# Point mutations in a minibinder against a Burkholderiales thioesterase domain

The target is a thioesterase domain-containing protein from Burkholderiales.

Target sequence: MASLGDLYCRREGDAITIAMRMADQHTNMRGIVHGGMLASLADSALGLGLTMSCEGRNSFVTVNLGSDFLDAARPGDWVEAHVRIGRIGARVAFAECDLMVGERRILRASGVFAVMKALTAAQLDAGY

The site centers on a strand near the target's N-terminus and extends over neighboring helices and loops. The binder has 74 residues, forming an N-terminal loop and three helices.

Starting binder: SPLPFYPLKNLMSFGRQAATYPREEAERMIVFKAHELAAGQPGLSPDERRRFIEENVRMLREAVEVARREREAQ

In silico complex, binder last:
């Protein structure tokens, strides 16, 4: 997959937004942003949002990503992924996001993640 | 009004650098960085400035913790 561009983040209390500027390199032959690129942004946004929600105590591995492609994005668009945490359980986490260009929703995504335990310094010292 | 966006690469770079210091020093670096970022935002009201600093301290501290765990896992 072509790499995502520079990502930007914003946190407002519990509200987490991940954003990216679309460029020509992200487009298909019709000059619109490739759906795979939008799905990659969504996946990254969900993982980052989950990590930020738990303040880095856990890491997350994507198990499932569902995407509905609702409208086109074009070079120059500022795309914002507005993340909503569904649940962070002991072994499984759920999150959703909407990708927006202004007020226009271009993609809806939902993800299921395996929750990975981050070891503390004390746990590492004890051999966990 | 919405708070400004922060480049993820800068956040992660700060986290990796600050994670090389003891926790007490890293905390001072986090607080200093958050105030520095706020100084770059001259249009904020006093309440907006306070919130901006608080949110950025949270993000910066998280980035340090992630980087610290990565280093310890090596």
């Amino acid at each position: 997959m072509a790499s995502l561009g520079d990502l930007y983040c914003r946190r407002e209390g519990d509200a987490i937004t991940i954003a990216m500027r679309m460029a020509d390199q992200h487009t298909n032959m019709r000059g619109i942003v490739h759906g795979g690129m939008l799905a990659s942004l969504a996946d990254s946004a969900l993982g980052l949002g989950l990590t930020m929600s738990c303040e880095g105590r856990n890491s997350f591995v994507t198990v499932n990503l569902g995407s509905d492609f609702l409208d086109a994005a074009r070079p120059g668009d500022w795309v914002e992924a507005h993340v909503r945490i569904g649940r962070i359980g002991a072994r499984v986490a759920f999150a959703e996001c909407d990708l927006m260009v202004g007020e226009r929703r271009i993609l809806r995504a939902s993800g299921v993640f395996a929750v990975m335990k981050a070891l503390t310094a004390a746990q590492l010292d004890a051999g966990y | 009004s919405p708070l400004p966006f922060y480049p993820l690469k800068n956040l992660m770079s700060f986290g990796r650098q600050a994670a090389t210091y003891p926790r007490e020093e890293a905390e001072r670096m986090i607080v200093f960085k958050a105030h520095e970022l706020a100084a770059g935002q001259p249009g904020l009201s006093p309440d907006e400035r306070r919130r901006f600093i608080e949110e950025n301290v949270r993000m910066l501290r998280e980035a340090v913790e992630v980087a610290r765990r990565e280093r310890e896992a090596q």

All structures here are computed, so every effect on binding is a prediction and not a measurement. Each design is compared with the template, the best binder up to that point.

## Glu72Ala

Binder Glu72, in helix 3, only grazes target Thr120 and Ala121. Alanine is predicted to be helpful, and this design becomes the template. Ala72 rests against target Tyr128, and elsewhere binder Arg51 gains a salt bridge to target Glu12. A small nonpolar group probably suits the aromatic ring better than a carboxylate does.

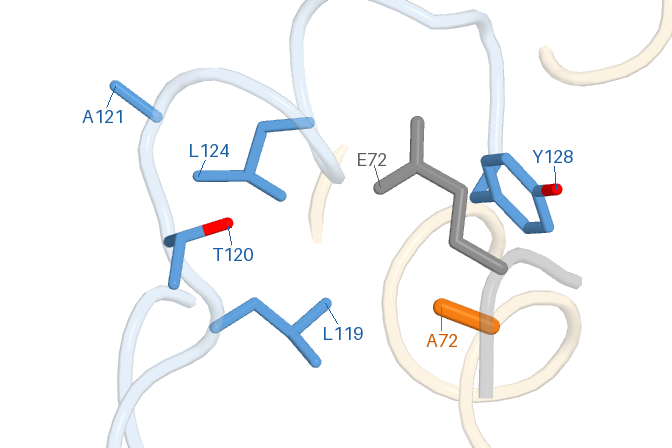
Glu72Ala near target Thr120, Ala121 and Tyr128, with the old side chain gray, the new one orange and target residues blue. Dashes in these pictures mark polar contacts in a single prediction; some don't hold up in repeat predictions, and the text doesn't count them.

## Phe5Asp

Phe5, in the binder's N-terminal loop, nestles among target Tyr8, Cys9, Arg10, Thr17, Ala19, Trp78 and Glu80. With aspartate, predicted binding is far weaker. The binder cannot be placed reliably, likely because a broad ring gives way to a short, charged group that is costly to bury beside target Glu80.

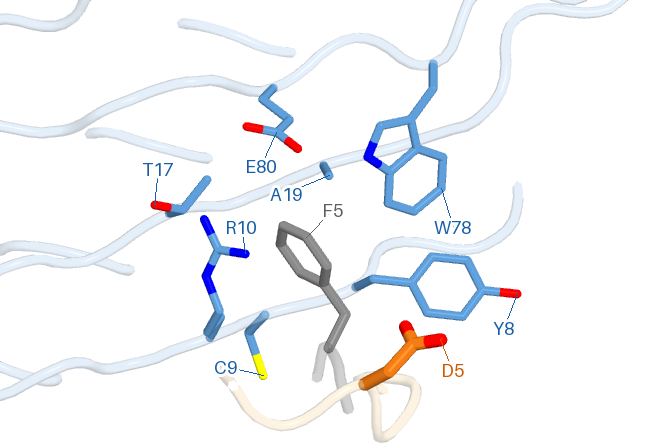
Phe5Asp laid onto the template's pose, with target Tyr8, Arg10, Trp78 and Glu80.

## Lys9Asn

Binder Lys9, in helix 1, forms a salt bridge with target Asp6. The asparagine design scores far below the template. No dependable binding arrangement emerges, suggesting that the charge pair matters and that a shorter, neutral amide cannot replace it.

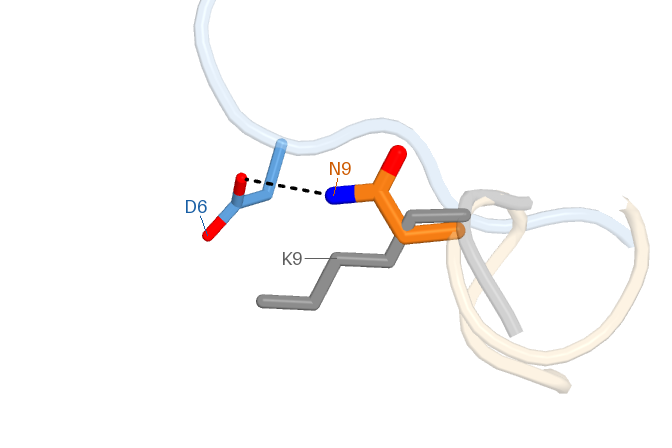
Lys9Asn beside target Asp6.

## Ala19Gly

Binder Ala19, in helix 1, has no lasting contact with the target. Glycine is predicted to be harmless but is not carried forward. It brushes target Gly127, and binder Arg69 gains a hydrogen bond to the backbone of target Asn58. The missing methyl group apparently contributes little to the interface.

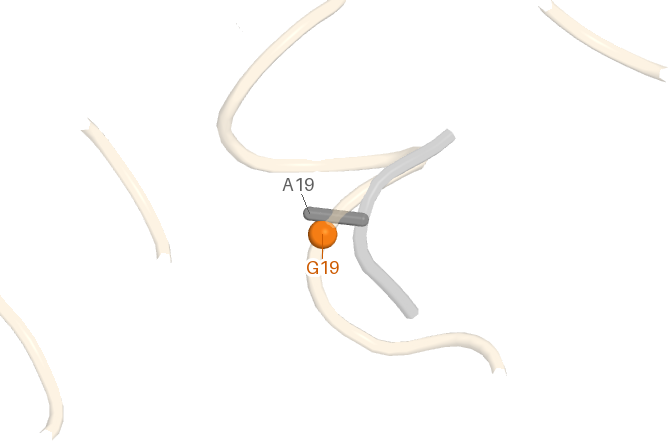
Ala19Gly, with no target residue near enough to draw.

## Phe5Ser

The ring of binder Phe5 spans the target's Tyr8 to Arg10 strand and neighbors including Trp78. Serine is predicted to be very harmful, and the complex becomes uncertain. Since neutral serine fares as poorly as aspartate, loss of the large hydrophobic ring is the likely common cause.

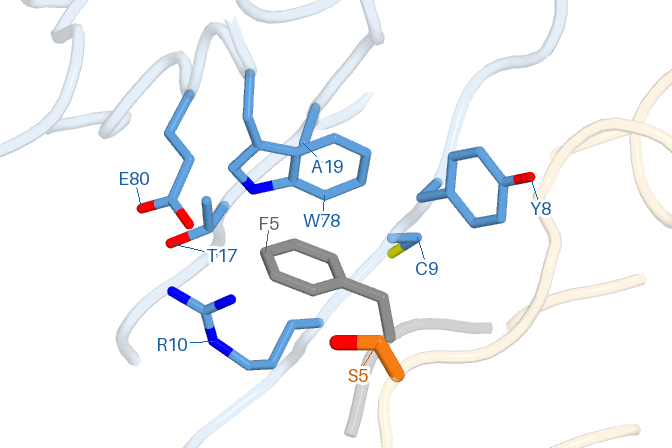
Phe5Ser among target Tyr8, Cys9, Arg10 and Trp78.

## Leu3Ser

Binder Leu3, in the loop, makes backbone hydrogen bonds with target Arg10 and Glu12 and lies against the latter. The serine design scores level with the template, which is retained. Ser3 leans on target Arg10 without those hydrogen bonds. Binder Arg51 loses its salt bridge and helix 3 sheds some packing, while binder Arg69 bonds to the backbone of target Asn58. Leucine itself seems not to be essential here.

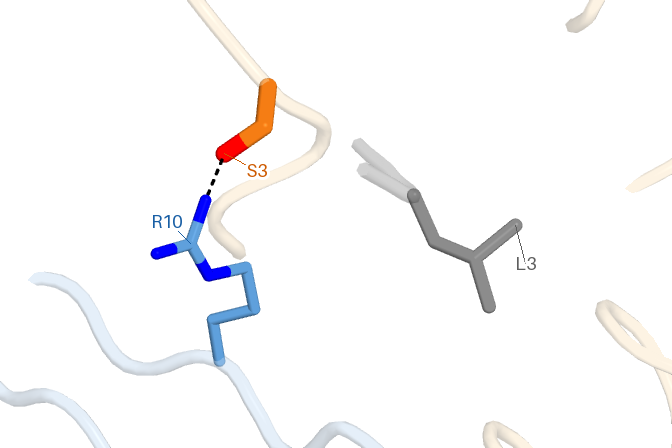
Leu3Ser near target Arg10, with the old binder laid onto the new pose.

## Leu8Ser

Binder Leu8, in helix 1, pairs its backbone with target Leu7 and presses its side chain against target Leu7 and Leu48. Predicted binding is much weaker with serine. The binder has no well-defined position, plausibly because a small hydroxyl cannot cover this hydrophobic patch.

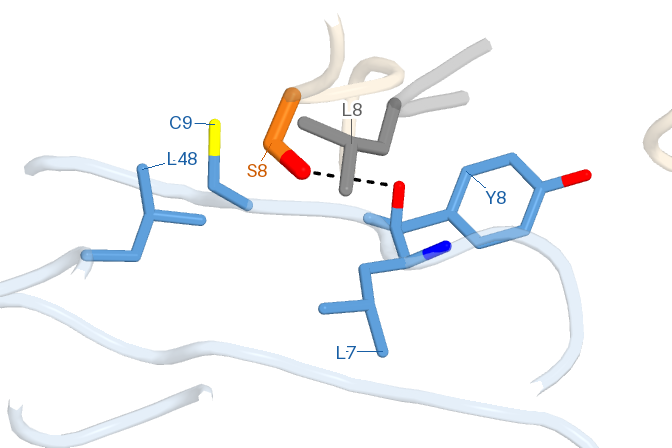
Leu8Ser with target Leu7, Tyr8, Cys9 and Leu48.

## Leu8Asn

Asparagine replaces the same binder leucine, which sits against target Leu7 and Leu48. This design falls far below the template and yields no trustworthy complex. Asparagine is close to leucine in size, so the patch appears to need nonpolar character as well as bulk.

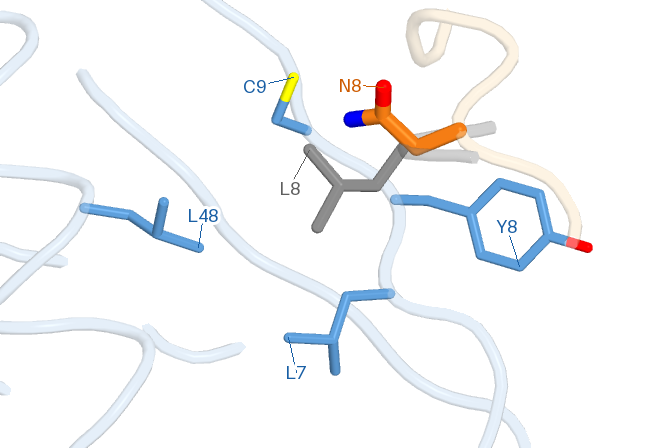
Leu8Asn with target Leu7, Tyr8, Cys9 and Leu48.

## Leu3Ala

Alanine shortens binder Leu3, the loop residue hydrogen-bonded to target Arg10 and Glu12. The mutation is predicted to be harmful. Ala3 keeps the bond to Glu12 and touches Arg10, but salt bridges from binder Arg23 to target Asp125 and from binder Arg51 to target Glu12 disappear. The Arg23 loss may matter, although the local contacts do not explain why serine is tolerated and alanine is not.

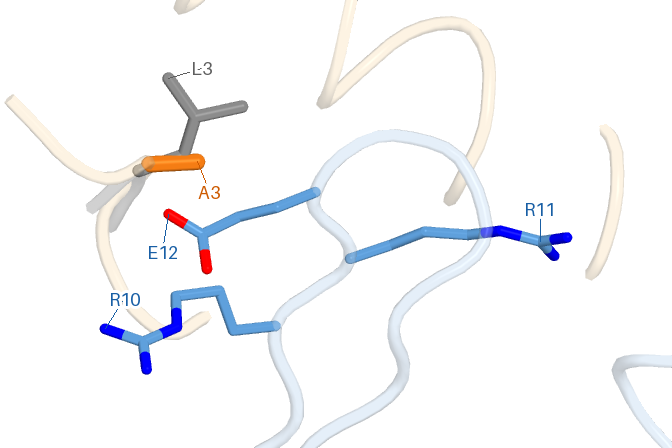
Leu3Ala beside target Arg10, Arg11 and Glu12.

## Leu11Val

Binder Leu11, in helix 1, makes glancing contact with target Cys9. The valine design scores below the template. That light contact persists, but binder Met59 shifts from target Arg10 and Arg11 toward Cys9. Valine is β-branched and less suited to helices, so it may disturb nearby packing.

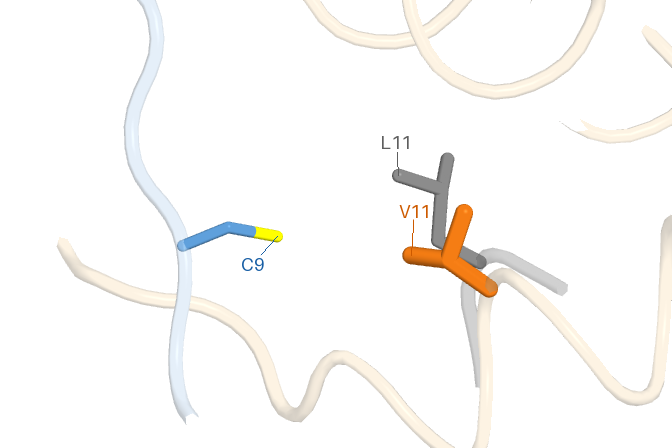
Leu11Val next to target Cys9.

## Pro7Ile

Binder Pro7, just before helix 1, lies against target Tyr8. Isoleucine makes predicted binding far weaker, leaving no reliable contacts to inspect. Proline probably both fits the aromatic ring and holds the loop in shape, a combination that hydrophobicity alone does not supply.

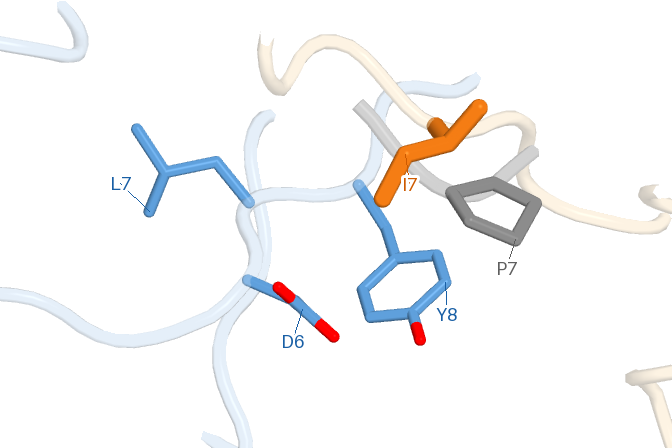
Pro7Ile with target Asp6, Leu7 and Tyr8.

## Leu8Gly

Glycine removes the side chain with which binder Leu8 meets target Leu7 and Leu48. The change is predicted to be very harmful, and the binder's placement is unresolved. All three replacements could in principle keep the backbone hydrogen bond, which points to lost hydrophobic packing as the shared problem.

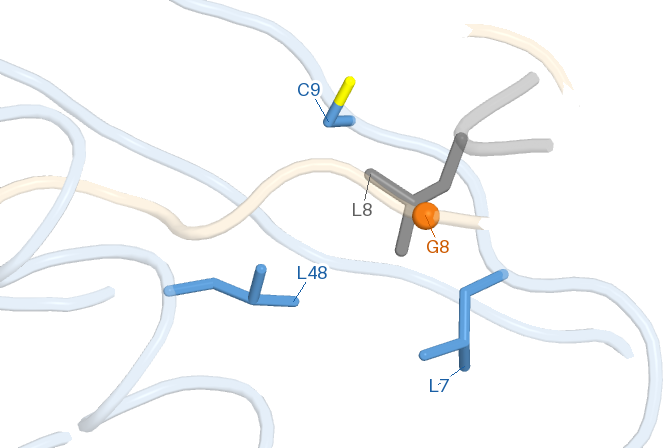
Leu8Gly laid onto the template's pose, with target Leu7, Cys9 and Leu48.

## Val66Gln

Binder Val66, in helix 3, skims target Thr51 and Gly56. With glutamine, predicted binding is weaker. Gln66 just reaches Thr51, while binder Ala72 leaves target Tyr128 and binder Arg51 loses its salt bridge. The longer polar side chain may nudge the helix out of position.

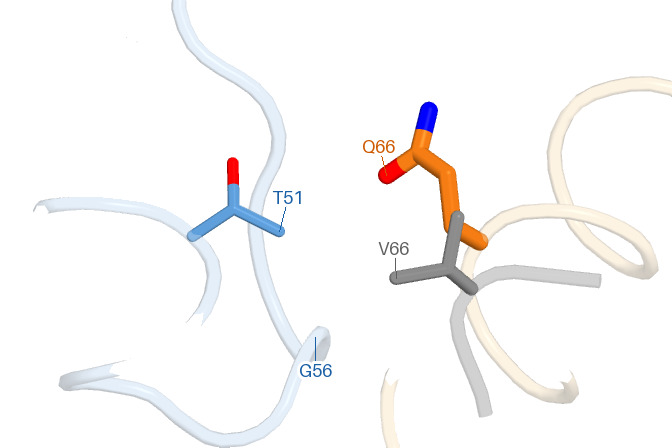
Val66Gln near target Thr51 and Gly56.

## Arg69Tyr

Binder Arg69, in helix 3, lies across target Asn58, Ser59 and Leu119. Tyrosine is predicted to be harmless, and the template stays unchanged. Tyr69 still contacts Ser59 and Leu119 and adds a hydrogen bond to Ser59, so its ring seems to stand in for arginine's long stem.

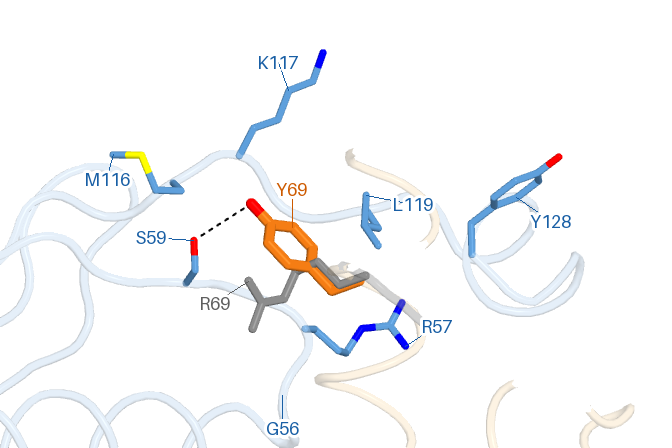
Arg69Tyr with target Arg57, Ser59 and Leu119.

## Arg69Ile

Isoleucine replaces binder Arg69 at its contact with target Asn58, Ser59 and Leu119. The design scores about the same as the template and is not adopted. Ile69 sits against target Arg57 and Leu119. All three side chains reach Leu119, suggesting that packing suffices here without a charge.

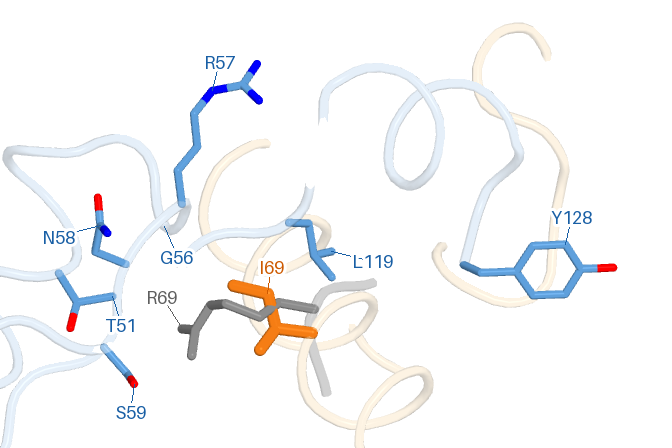
Arg69Ile with target Arg57, Asn58, Ser59 and Leu119.

## Gly40Ala

Binder Gly40, in helix 2, makes no consistent target contact. Predicted binding is essentially unchanged with alanine, and the template keeps glycine. Ala40 also stays clear of the target, which probably accounts for the tolerance, although a few polar contacts shift elsewhere.

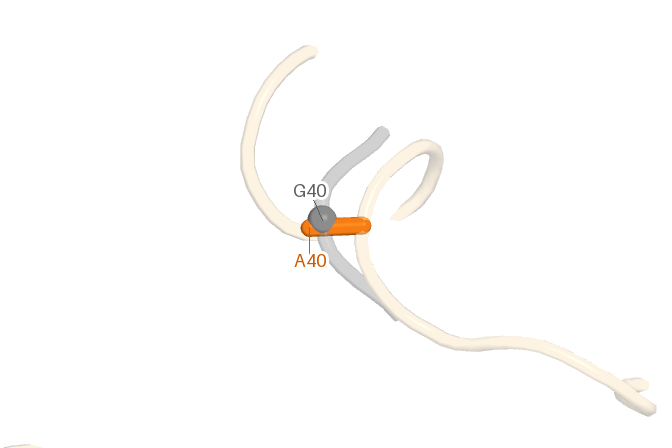
Gly40Ala, with no target residue close enough to show.

## Glu62Ala

Binder Glu62, in helix 3, forms a salt bridge with target Arg11 and contacts target Met52 and Glu55. The alanine design scores far above the template and replaces it. Ala62 still touches target Glu55, which now pairs with binder Arg58. Binder Met59 gains contact with target Cys9, while binder Arg51 loses its salt bridge. Relieving crowding and repulsion between the two glutamates plausibly outweighs the lost charge pairs.

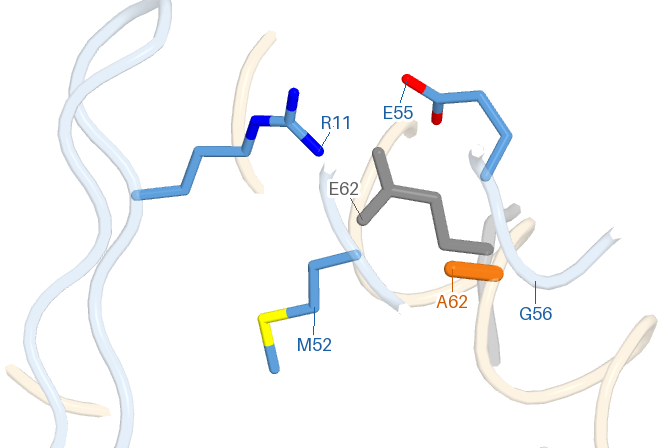
Glu62Ala among target Arg11, Met52, Glu55 and Gly56.

## Tyr6Thr

Binder Tyr6, in the loop, shares a backbone-to-backbone hydrogen bond with target Cys9. Predicted binding is stronger with threonine, and the mutation is kept. The hydrogen bond remains, and binder Leu8 and Leu11 now settle against Cys9, although the bridge from binder Arg58 to target Glu55 is lost. Threonine favors extended backbones and may help the loop align with the target strand.

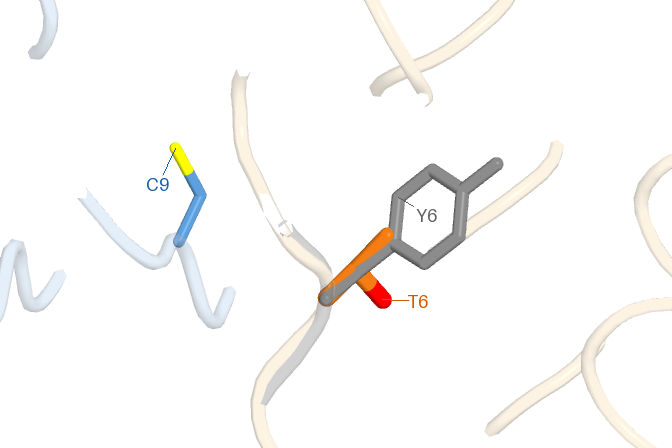
Tyr6Thr beside target Cys9.

## Tyr6Thr + Glu62Ala + Glu72Ala

The best design combines these three mutations. It scores far above the starting binder, and its interface is predicted with confidence.

Final binder: SPLPFTPLKNLMSFGRQAATYPREEAERMIVFKAHELAAGQPGLSPDERRRFIEENVRMLRAAVEVARRERAAQ

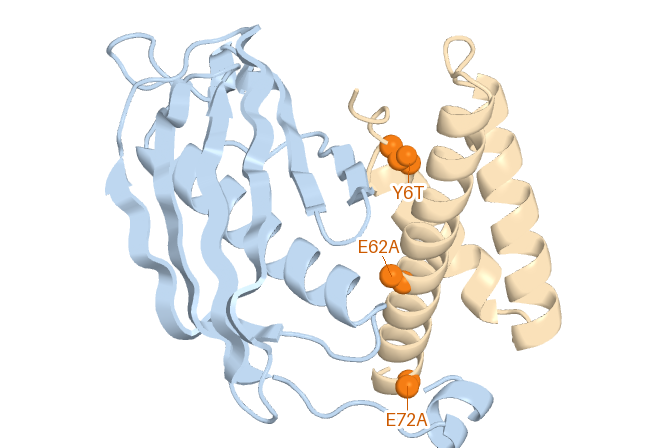
The whole final complex, with the target pale blue, the binder pale orange and the side chains from Tyr6Thr + Glu62Ala + Glu72Ala as orange spheres.

## What the target wants from a binder

The predictions favor an anchor built from the binder's loop and the start of helix 1. It comprises a large aromatic ring at position 5, proline at 7 against target Tyr8, leucine at 8 against target Leu7 and Leu48, and lysine at 9 opposite target Asp6. At position 6, where the backbone pairs with target Cys9, threonine is preferred to tyrosine.

Along helix 3, binder Glu55 and Met59 cover the target strand in the models, though neither is varied. Small, uncharged alanine is favored over glutamate at 62, facing target Glu55, and at 72, facing target Tyr128. Position 69 accepts arginine, tyrosine or isoleucine, and positions 19 and 40 accept glycine or alanine.

The predictions argue most strongly against small or polar residues at binder positions 5 and 8, and against giving up Pro7 or Lys9. Alanine at 3, valine at 11 and glutamine at 66 carry smaller but clear predicted costs.